Designing a minibinder against a bacterial DUF5615 domain-containing protein

The target was a bacterial DUF5615 domain-containing protein, with this sequence: MNIKLDENMPTALAEMLLSEGYNVSTVSEENLSGASDALLLEKATEENRLLITFDVDFGNIRTFPFGSHAGIVVFRLRDQRWAVLKEPAKRLVTSGLLERLQRGLAVVDENRVRLRFKGPKK

The starting design was a helical minibinder of 90 residues: MEEELRELLDELLSIGFYFAVELGEPLDPDVARKSRALGRREPFSEEELRRELRRGVARVERLIARVEGAEEYRRRFEELRREIEEALAQ

Co-folded model of the target and the binder:
């Protein structure tokens, strides 16, 4: 499974994902720093990568409709440091939920996950 | 047939995860392992796919009974269950 990490995601998250066998690409490695939200998501989608970000604007399904991307995870935490992100990220990675988010959306906070899949039509 | 069964199991797991998360249920480690294996395109025998489809249907039936609403997912699960039954009968 292929993942793109948004700018400002902790390096330790990339290391955790790599250790779990995911293929990880970061924005800084691709020199995409400062790119618009739409361009970042377009790039991740072209690469068939699920995007992981702190930017809650990616949670807007009117702007980023289901089926238009390879999956999005938004961490909505009080603090973006690794110490706060670690446990929610570990739970997400070990649950097998990431593999269900192809073209879907998860919003993750300290206590719970909210899932939005493309509606089960057809 | 293997690819068809795999696609059915993939959708069944996604529906199951939806209901489990809605209930706040801890995710079963065995189910987590199967979800990760499917996402990585690891090989499954046809026999294993058939077994996991049967187990998955039973699991979702138990979860869905405890959730109110979510009519769109309920409708898709009922359709999916019939598709699975037809595939398993072959």
């Amino acid at each position: 499974m292929n993942i793109k990490l948004d700018e400002n995601m902790p390096t330790a998250l990339a290391e955790m994902l790599l250790s779990e066998g995911y293929n990880v690409s970061t924005v800084s490695e691709e020199n995409l720093s400062g790119a618009s939200d739409a361009l970042l998501l377009e790039k991740a989608t072209e690469e068939n990568r699920l995007l992981i970000t702190f930017d809650v604007d990616f949670g807007n399904i009117r702007t980023f409709p289901f089926g238009s991307h390879a999956g999005i995870v938004v961490f909505r935490l009080r603090d973006q440091r690794w110490a706060v992100l670690k446990e929610p990220a570990k739970r997400l990675v070990t649950s097998g939920l990431l593999e269900r988010l192809q073209r879907g959306l998860a919003v993750v906070d300290e206590n719970r996950v909210r899932l939005r899949f493309k509606g089960p039509k057809k | 047939m293997e690819e068809e069964l795999r696609e059915l199991l993939d959708e069944l797991l996604s529906i199951g995860f939806y209901f489990a998360v809605e209930l706040g249920e801890p995710l079963d480690p065995d189910v987590a392992r199967k979800s990760r294996a499917l996402g990585r395109r690891e090989p499954f025998s046809e026999e294993e796919l058939r077994r996991e489809l049967r187990r998955g249907v039973a699991r979702v039936e138990r979860l869905i009974a405890r959730v109110e609403g979510a009519e769109e997912y309920r409708r898709r699960f009922e359709e999916l269950r019939r598709e699975i039954e037809e595939a398993l009968a072959q």

The site ran from the target's helical stretch around S95, G96 and R100 to L115 on a strand and F117 and P120 in a loop, with E20 on another helix. The binder met it mainly with its first, second and fourth helices. The structures and binding effects that follow may be plausible, but all were computed and none was measured. Each mutant was compared with the best design so far, the parent.

The first mutant combined F17Y and Y18Q in the first helix, R36L in the second and E72Q in the fourth, and was expected to be a weaker binder. In the parent, F17 lay against the target's G96, L97 and R100, Y18 against F117 and E72 against P120, while R36 formed a salt bridge with E20. The mutant had no reliable bound structure, and no single change could be blamed.

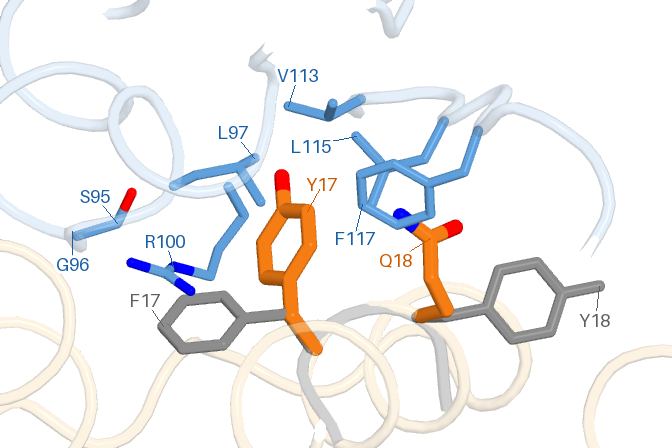
F17Y and Y18Q on the parent's pose near target G96, L97, R100 and F117, with old side chains gray, new ones orange and target residues blue. Each close-up shows one of several predicted models, with close polar atoms joined by dashes; the description keeps to bonds found in a majority of the models.

F17W alone was expected to reduce affinity. The phenyl ring's contacts with the target's G96, L97 and R100 gave way to an uncertain placement of the binder. Glycine leaves room for a ring to approach the backbone, but perhaps too little for the larger indole.

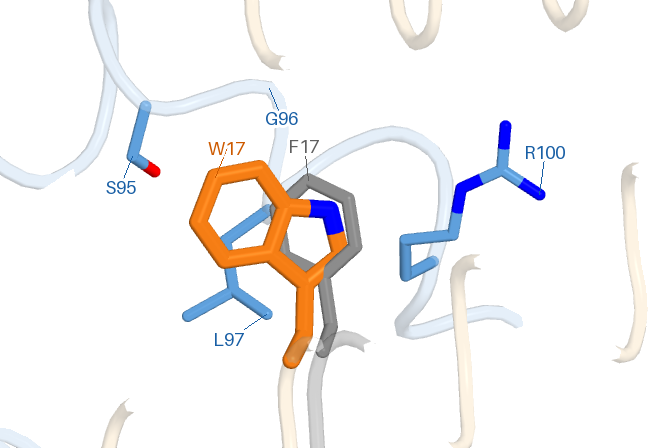
F17W beside target S95, G96, L97 and R100.

S35A, in the second helix, was also expected to weaken binding. The serine had hydrogen-bonded to the target's G96 backbone and to R100. Alanine lacks the hydroxyl, which may be why the complex could no longer be modelled with confidence.

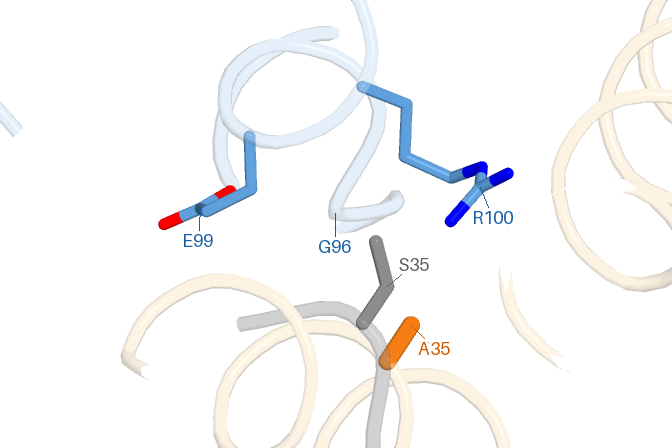
S35A beside target G96, E99 and R100.

With D10Y, in the first helix, the design was expected to be a weaker binder. D10 had held the target's R100 through a salt bridge and a backbone hydrogen bond. Tyrosine gave no dependable complex, plausibly because it removed the charge that complemented the arginine.

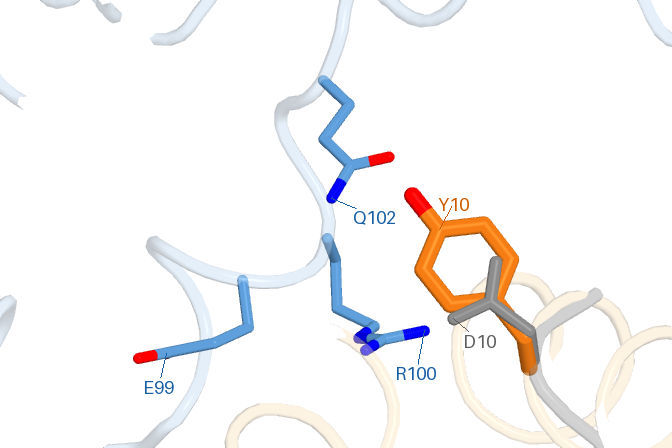
D10Y on the parent's pose, near target E99, R100 and Q102.

The pair V21A and Y73F was expected to reduce affinity. V21, in the first helix, had touched the target's L115, and Y73, in the fourth, had rested on F117 and P120. Both changes trimmed a side chain, but the binding mode became uncertain and their effects could not be separated.

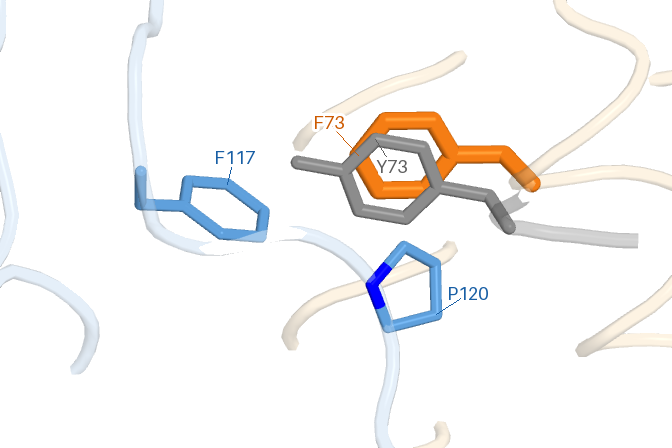
Y73F beside target F117 and P120.

Y73M was expected to leave affinity about the same. Methionine only grazed the target's F117 and G119. The binder's R76 lost its contact with P120, while F17 gained one with S95. An aromatic ring at position 73 thus seemed dispensable in this setting. The starting design remained the parent.

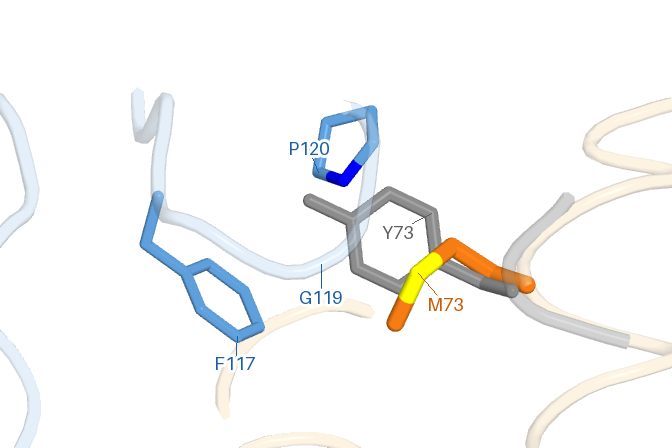
Y73M beside target F117, G119 and P120.

S35N was expected to give a weaker binder. Asparagine can form hydrogen bonds, yet no convincing complex emerged to replace serine's links to the target's G96 and R100. Taken with alanine, this suggested that the position needed a side chain both small and polar.

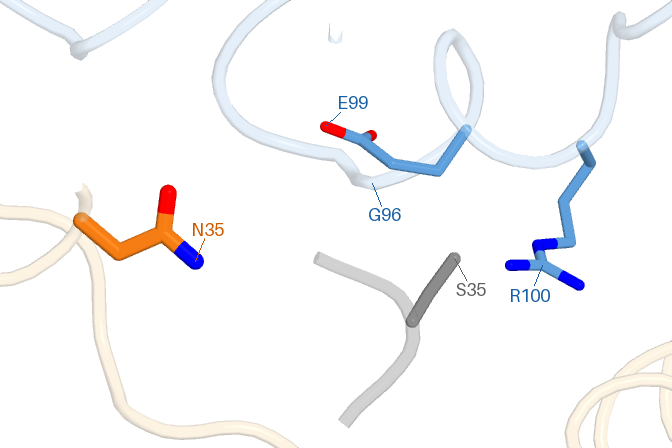
S35N on the parent's pose, near target G96, E99 and R100.

S14D in the first helix, together with L27I in the following loop, was expected to enhance affinity greatly. S14 had only brushed the target's R100 and F117, whereas aspartate formed a salt bridge with R100, joining the binder's D10 one helical turn away. I27 lay against the target's S95, as leucine had. The added charge pairing was the likelier explanation, though neither change was tested alone. This mutant became the parent.

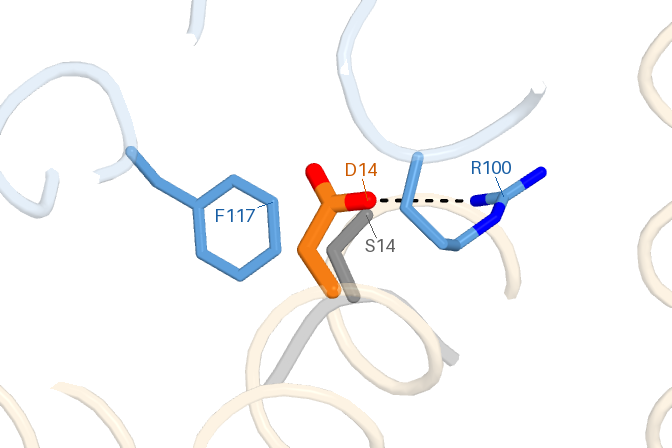
S14D beside target R100 and F117.

F17I was expected to be a much weaker binder. In the new parent, F17 covered the target's S95, G96, L97 and R100, while the isoleucine mutant could not be placed reliably. A short, branched side chain probably could not reproduce the ring's broad, flat surface.

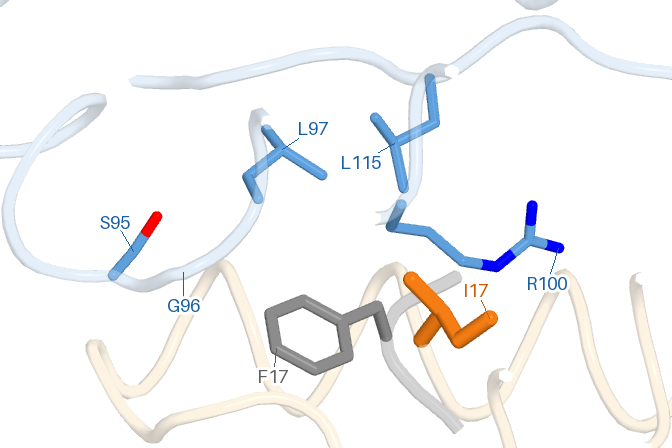
F17I beside target S95, G96, L97, R100 and L115.

S35R was expected to reduce affinity sharply. Serine's hydrogen bonds to the target's G96 and R100 gave way to an unresolved binding mode. Arginine would bring both bulk and a like charge close to R100, and either could have been unfavorable.

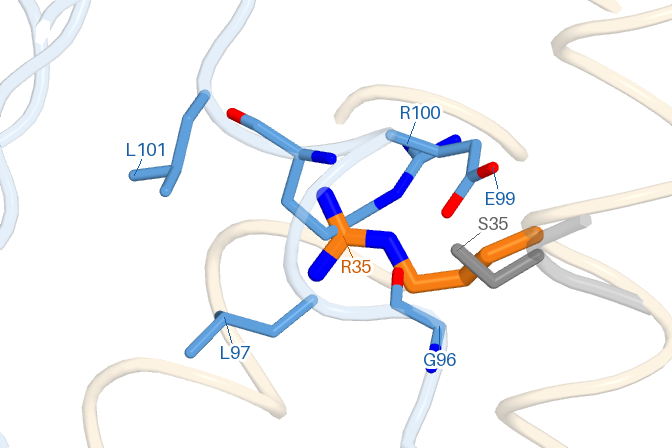
S35R on the parent's pose, near target G96, L97, E99 and R100.

For F17L, the expectation was a far weaker binder. Leucine kept the contacts with the target's L97 and R100 but lost those with S95 and G96. Gains elsewhere, including the binder's I27 reaching L97, did not compensate. Hydrophobicity alone appeared insufficient, since the shape of phenylalanine seemed to matter too.

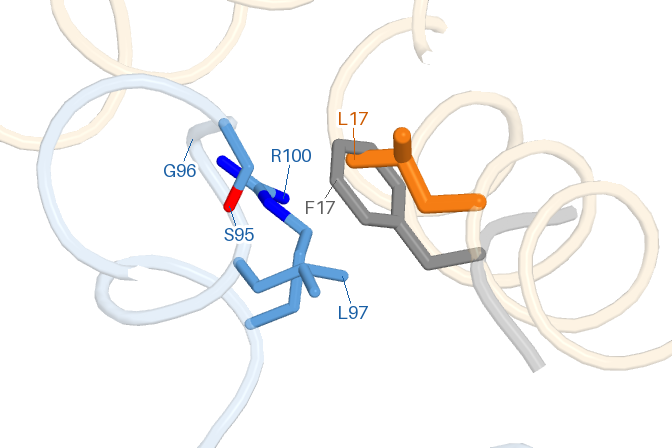
F17L beside target S95, G96, L97 and R100.

Combining F17W with R36M was expected to reduce affinity greatly. Besides enlarging the ring at position 17, this removed the charge of R36, which had bound the target's E20 by a salt bridge and a hydrogen bond to its backbone. No trustworthy complex resulted. Tryptophan had already fared poorly alone, so methionine's share was unclear.

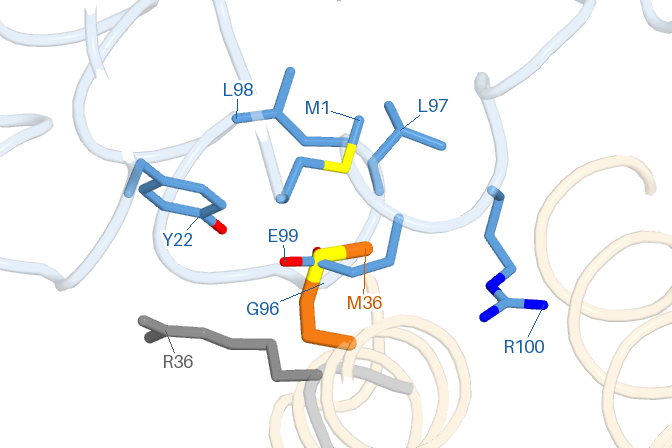
R36M on the parent's pose, near target Y22, G96, E99 and R100.

L13K, in the first helix, was expected to give a much weaker binder. Leucine had leaned against the target's R100, and with lysine the binder had no well-defined position. A positive charge here could repel R100 and compete for the binder's nearby aspartates.

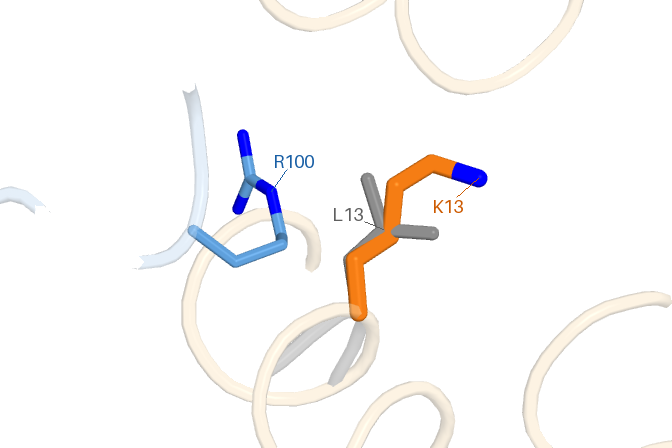
L13K beside target R100.

E61R, in the third helix, was expected to make essentially no difference to affinity. Neither residue made a lasting contact with the target, which probably explained why a charge reversal was tolerated. The change was not kept.

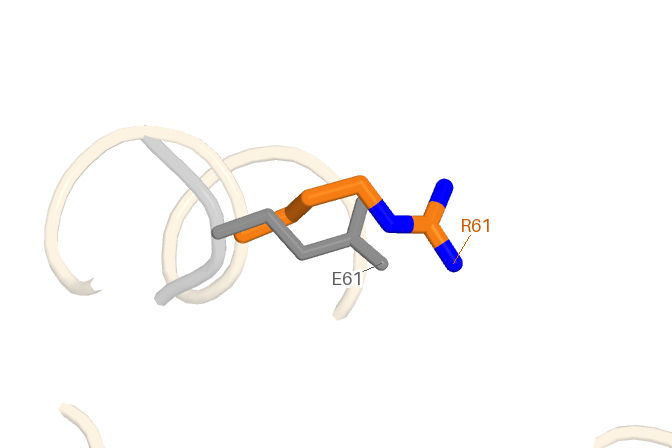
E61R, with no target residue close enough to be drawn.

R76W, in the fourth helix, was expected to enhance affinity. Arginine had touched only the target's P120, but tryptophan spread over F117, G119 and P120, as the binder's E72 and Y73 let go of P120. Elsewhere, the binder's R36 moved a hydrogen bond from the target's E20 backbone to that of V93. A broad indole plausibly suited this largely nonpolar stretch of loop, and the mutant became the parent.

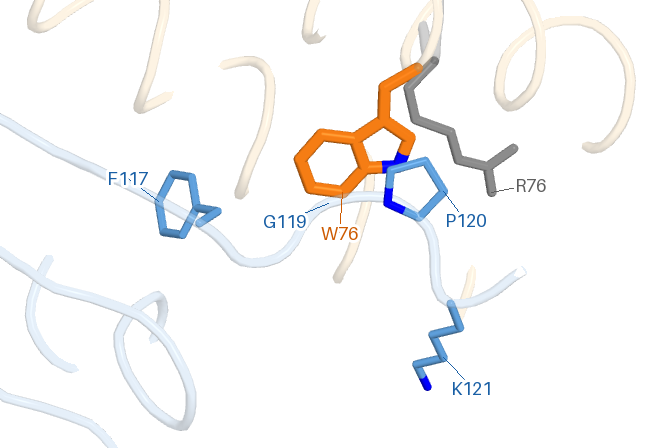
R76W beside target F117, G119, P120 and K121.

The mutant carrying D14Q and R36V was expected to be a weaker binder. Glutamine still touched the target's R100 and F117, but replaced the salt bridge to R100 with a hydrogen bond to its backbone. Valine kept a contact with E99 while losing those with E20, V93 and G96. The binder's D10 also lost its backbone hydrogen bond to R100. The missing charge pairs were a reasonable explanation, although the cost could not be divided between the changes.

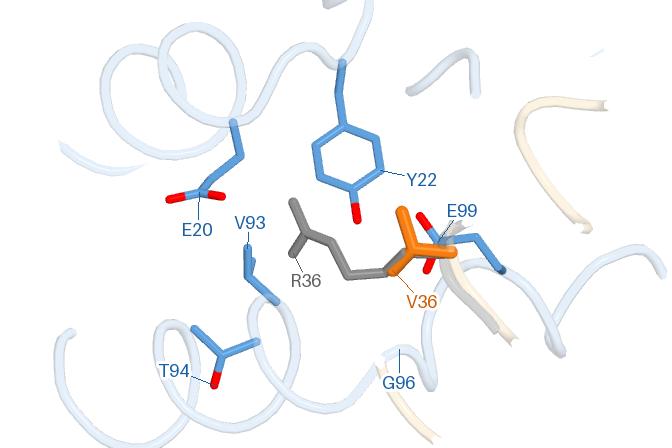
R36V beside target E20, V93, G96 and E99.

R40V, in the second helix, was expected to reduce affinity. Arginine had hydrogen-bonded to the target's E20 backbone, whereas valine made no persistent contact. The binder's R36 shifted to that backbone and to Y22 and E99, giving up V93, but this apparently did not replace a second long, basic side chain.

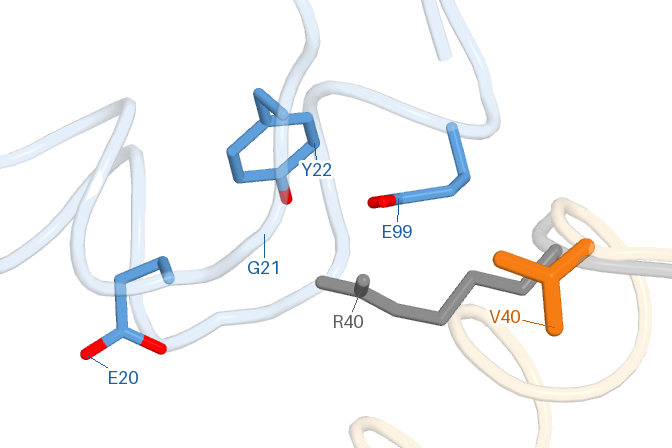
R40V beside target E20, G21, Y22 and E99.

G24N and D28P in the loop, with R36K and L38I in the second helix, were expected to make a stronger binder. N24 reached the target's R112, where glycine had made no steady contact, and the binder's V21 and E22 gained backbone hydrogen bonds to R112. K36 preserved the salt bridge to the target's E20 and the hydrogen bond to V93, and added a contact with T94. Position 28 remained out of contact, though proline might have stiffened the loop, and position 38 still only skimmed R100. The wider interface may have explained the gain, but no change could be credited individually. All four entered the new parent.

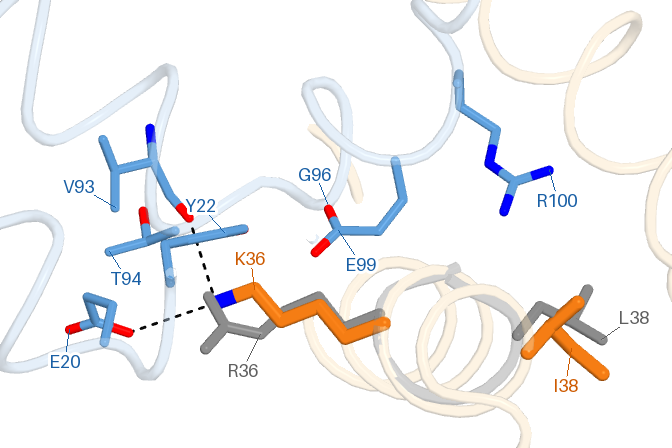
R36K and L38I, with target E20, V93, T94, G96, E99 and R100.

V21A, at the end of the first helix, was expected to enhance affinity. Alanine kept the backbone hydrogen bond to the target's R112 and the contact with L115, but lost V113, while the binder's Y18 gained L115. The smaller side chain may have let the helix settle against the strand. This change had earlier been part of a mutant predicted to bind more weakly, so either its companion Y73F or the different parent could have accounted for that result. Here it was kept.

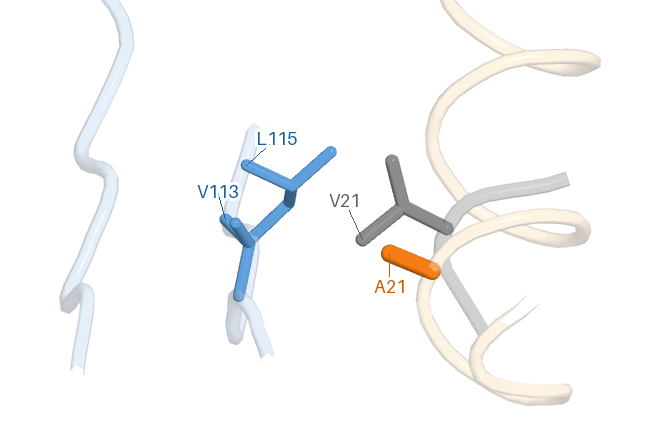
V21A beside target V113 and L115.

That mutant was the best design overall. It carried S14D, V21A, G24N, L27I, D28P, R36K, L38I and R76W, had a confidently modelled interface, and was expected to be a far stronger binder than the starting design.

Its sequence was: MEEELRELLDELLDIGFYFAAELNEPIPPDVARKSKAIGRREPFSEEELRRELRRGVARVERLIARVEGAEEYRRWFEELRREIEEALAQ

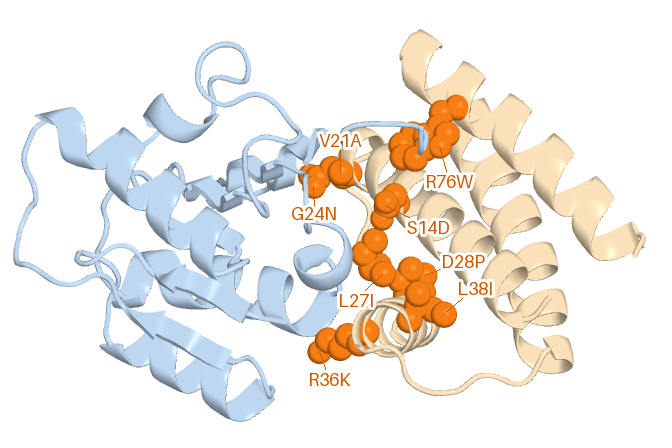
The whole final complex, with the target pale blue, the binder pale orange and the side chains that differ from the start as orange spheres.

What, then, did this target want? The predictions favored a close fit around its G96 and R100. On the binder, that meant aspartates at 10 and 14 to pair with R100, leucine at 13 alongside it, phenylalanine at 17 across S95 to L97, and a small serine at 35 to hydrogen-bond with G96 and R100. Every replacement tried at 17 or 35 came with weaker predicted binding, as did tyrosine at 10 and lysine at 13.

Around that center, the predictions favored long, basic side chains at binder positions 36 and 40, facing the target's E20 and E99, and tryptophan at 76 over F117, G119 and P120. Near the target's R112 and L115, they favored alanine at 21 in the remodelled design, with N24 and backbone hydrogen bonds reaching R112. Binder positions 61 and 73 each tolerated a substitution. The changes to avoid, on these predictions, were reshaping F17 or S35, adding positive charge beside the target's R100, and trading the binder's charged contacts for neutral side chains.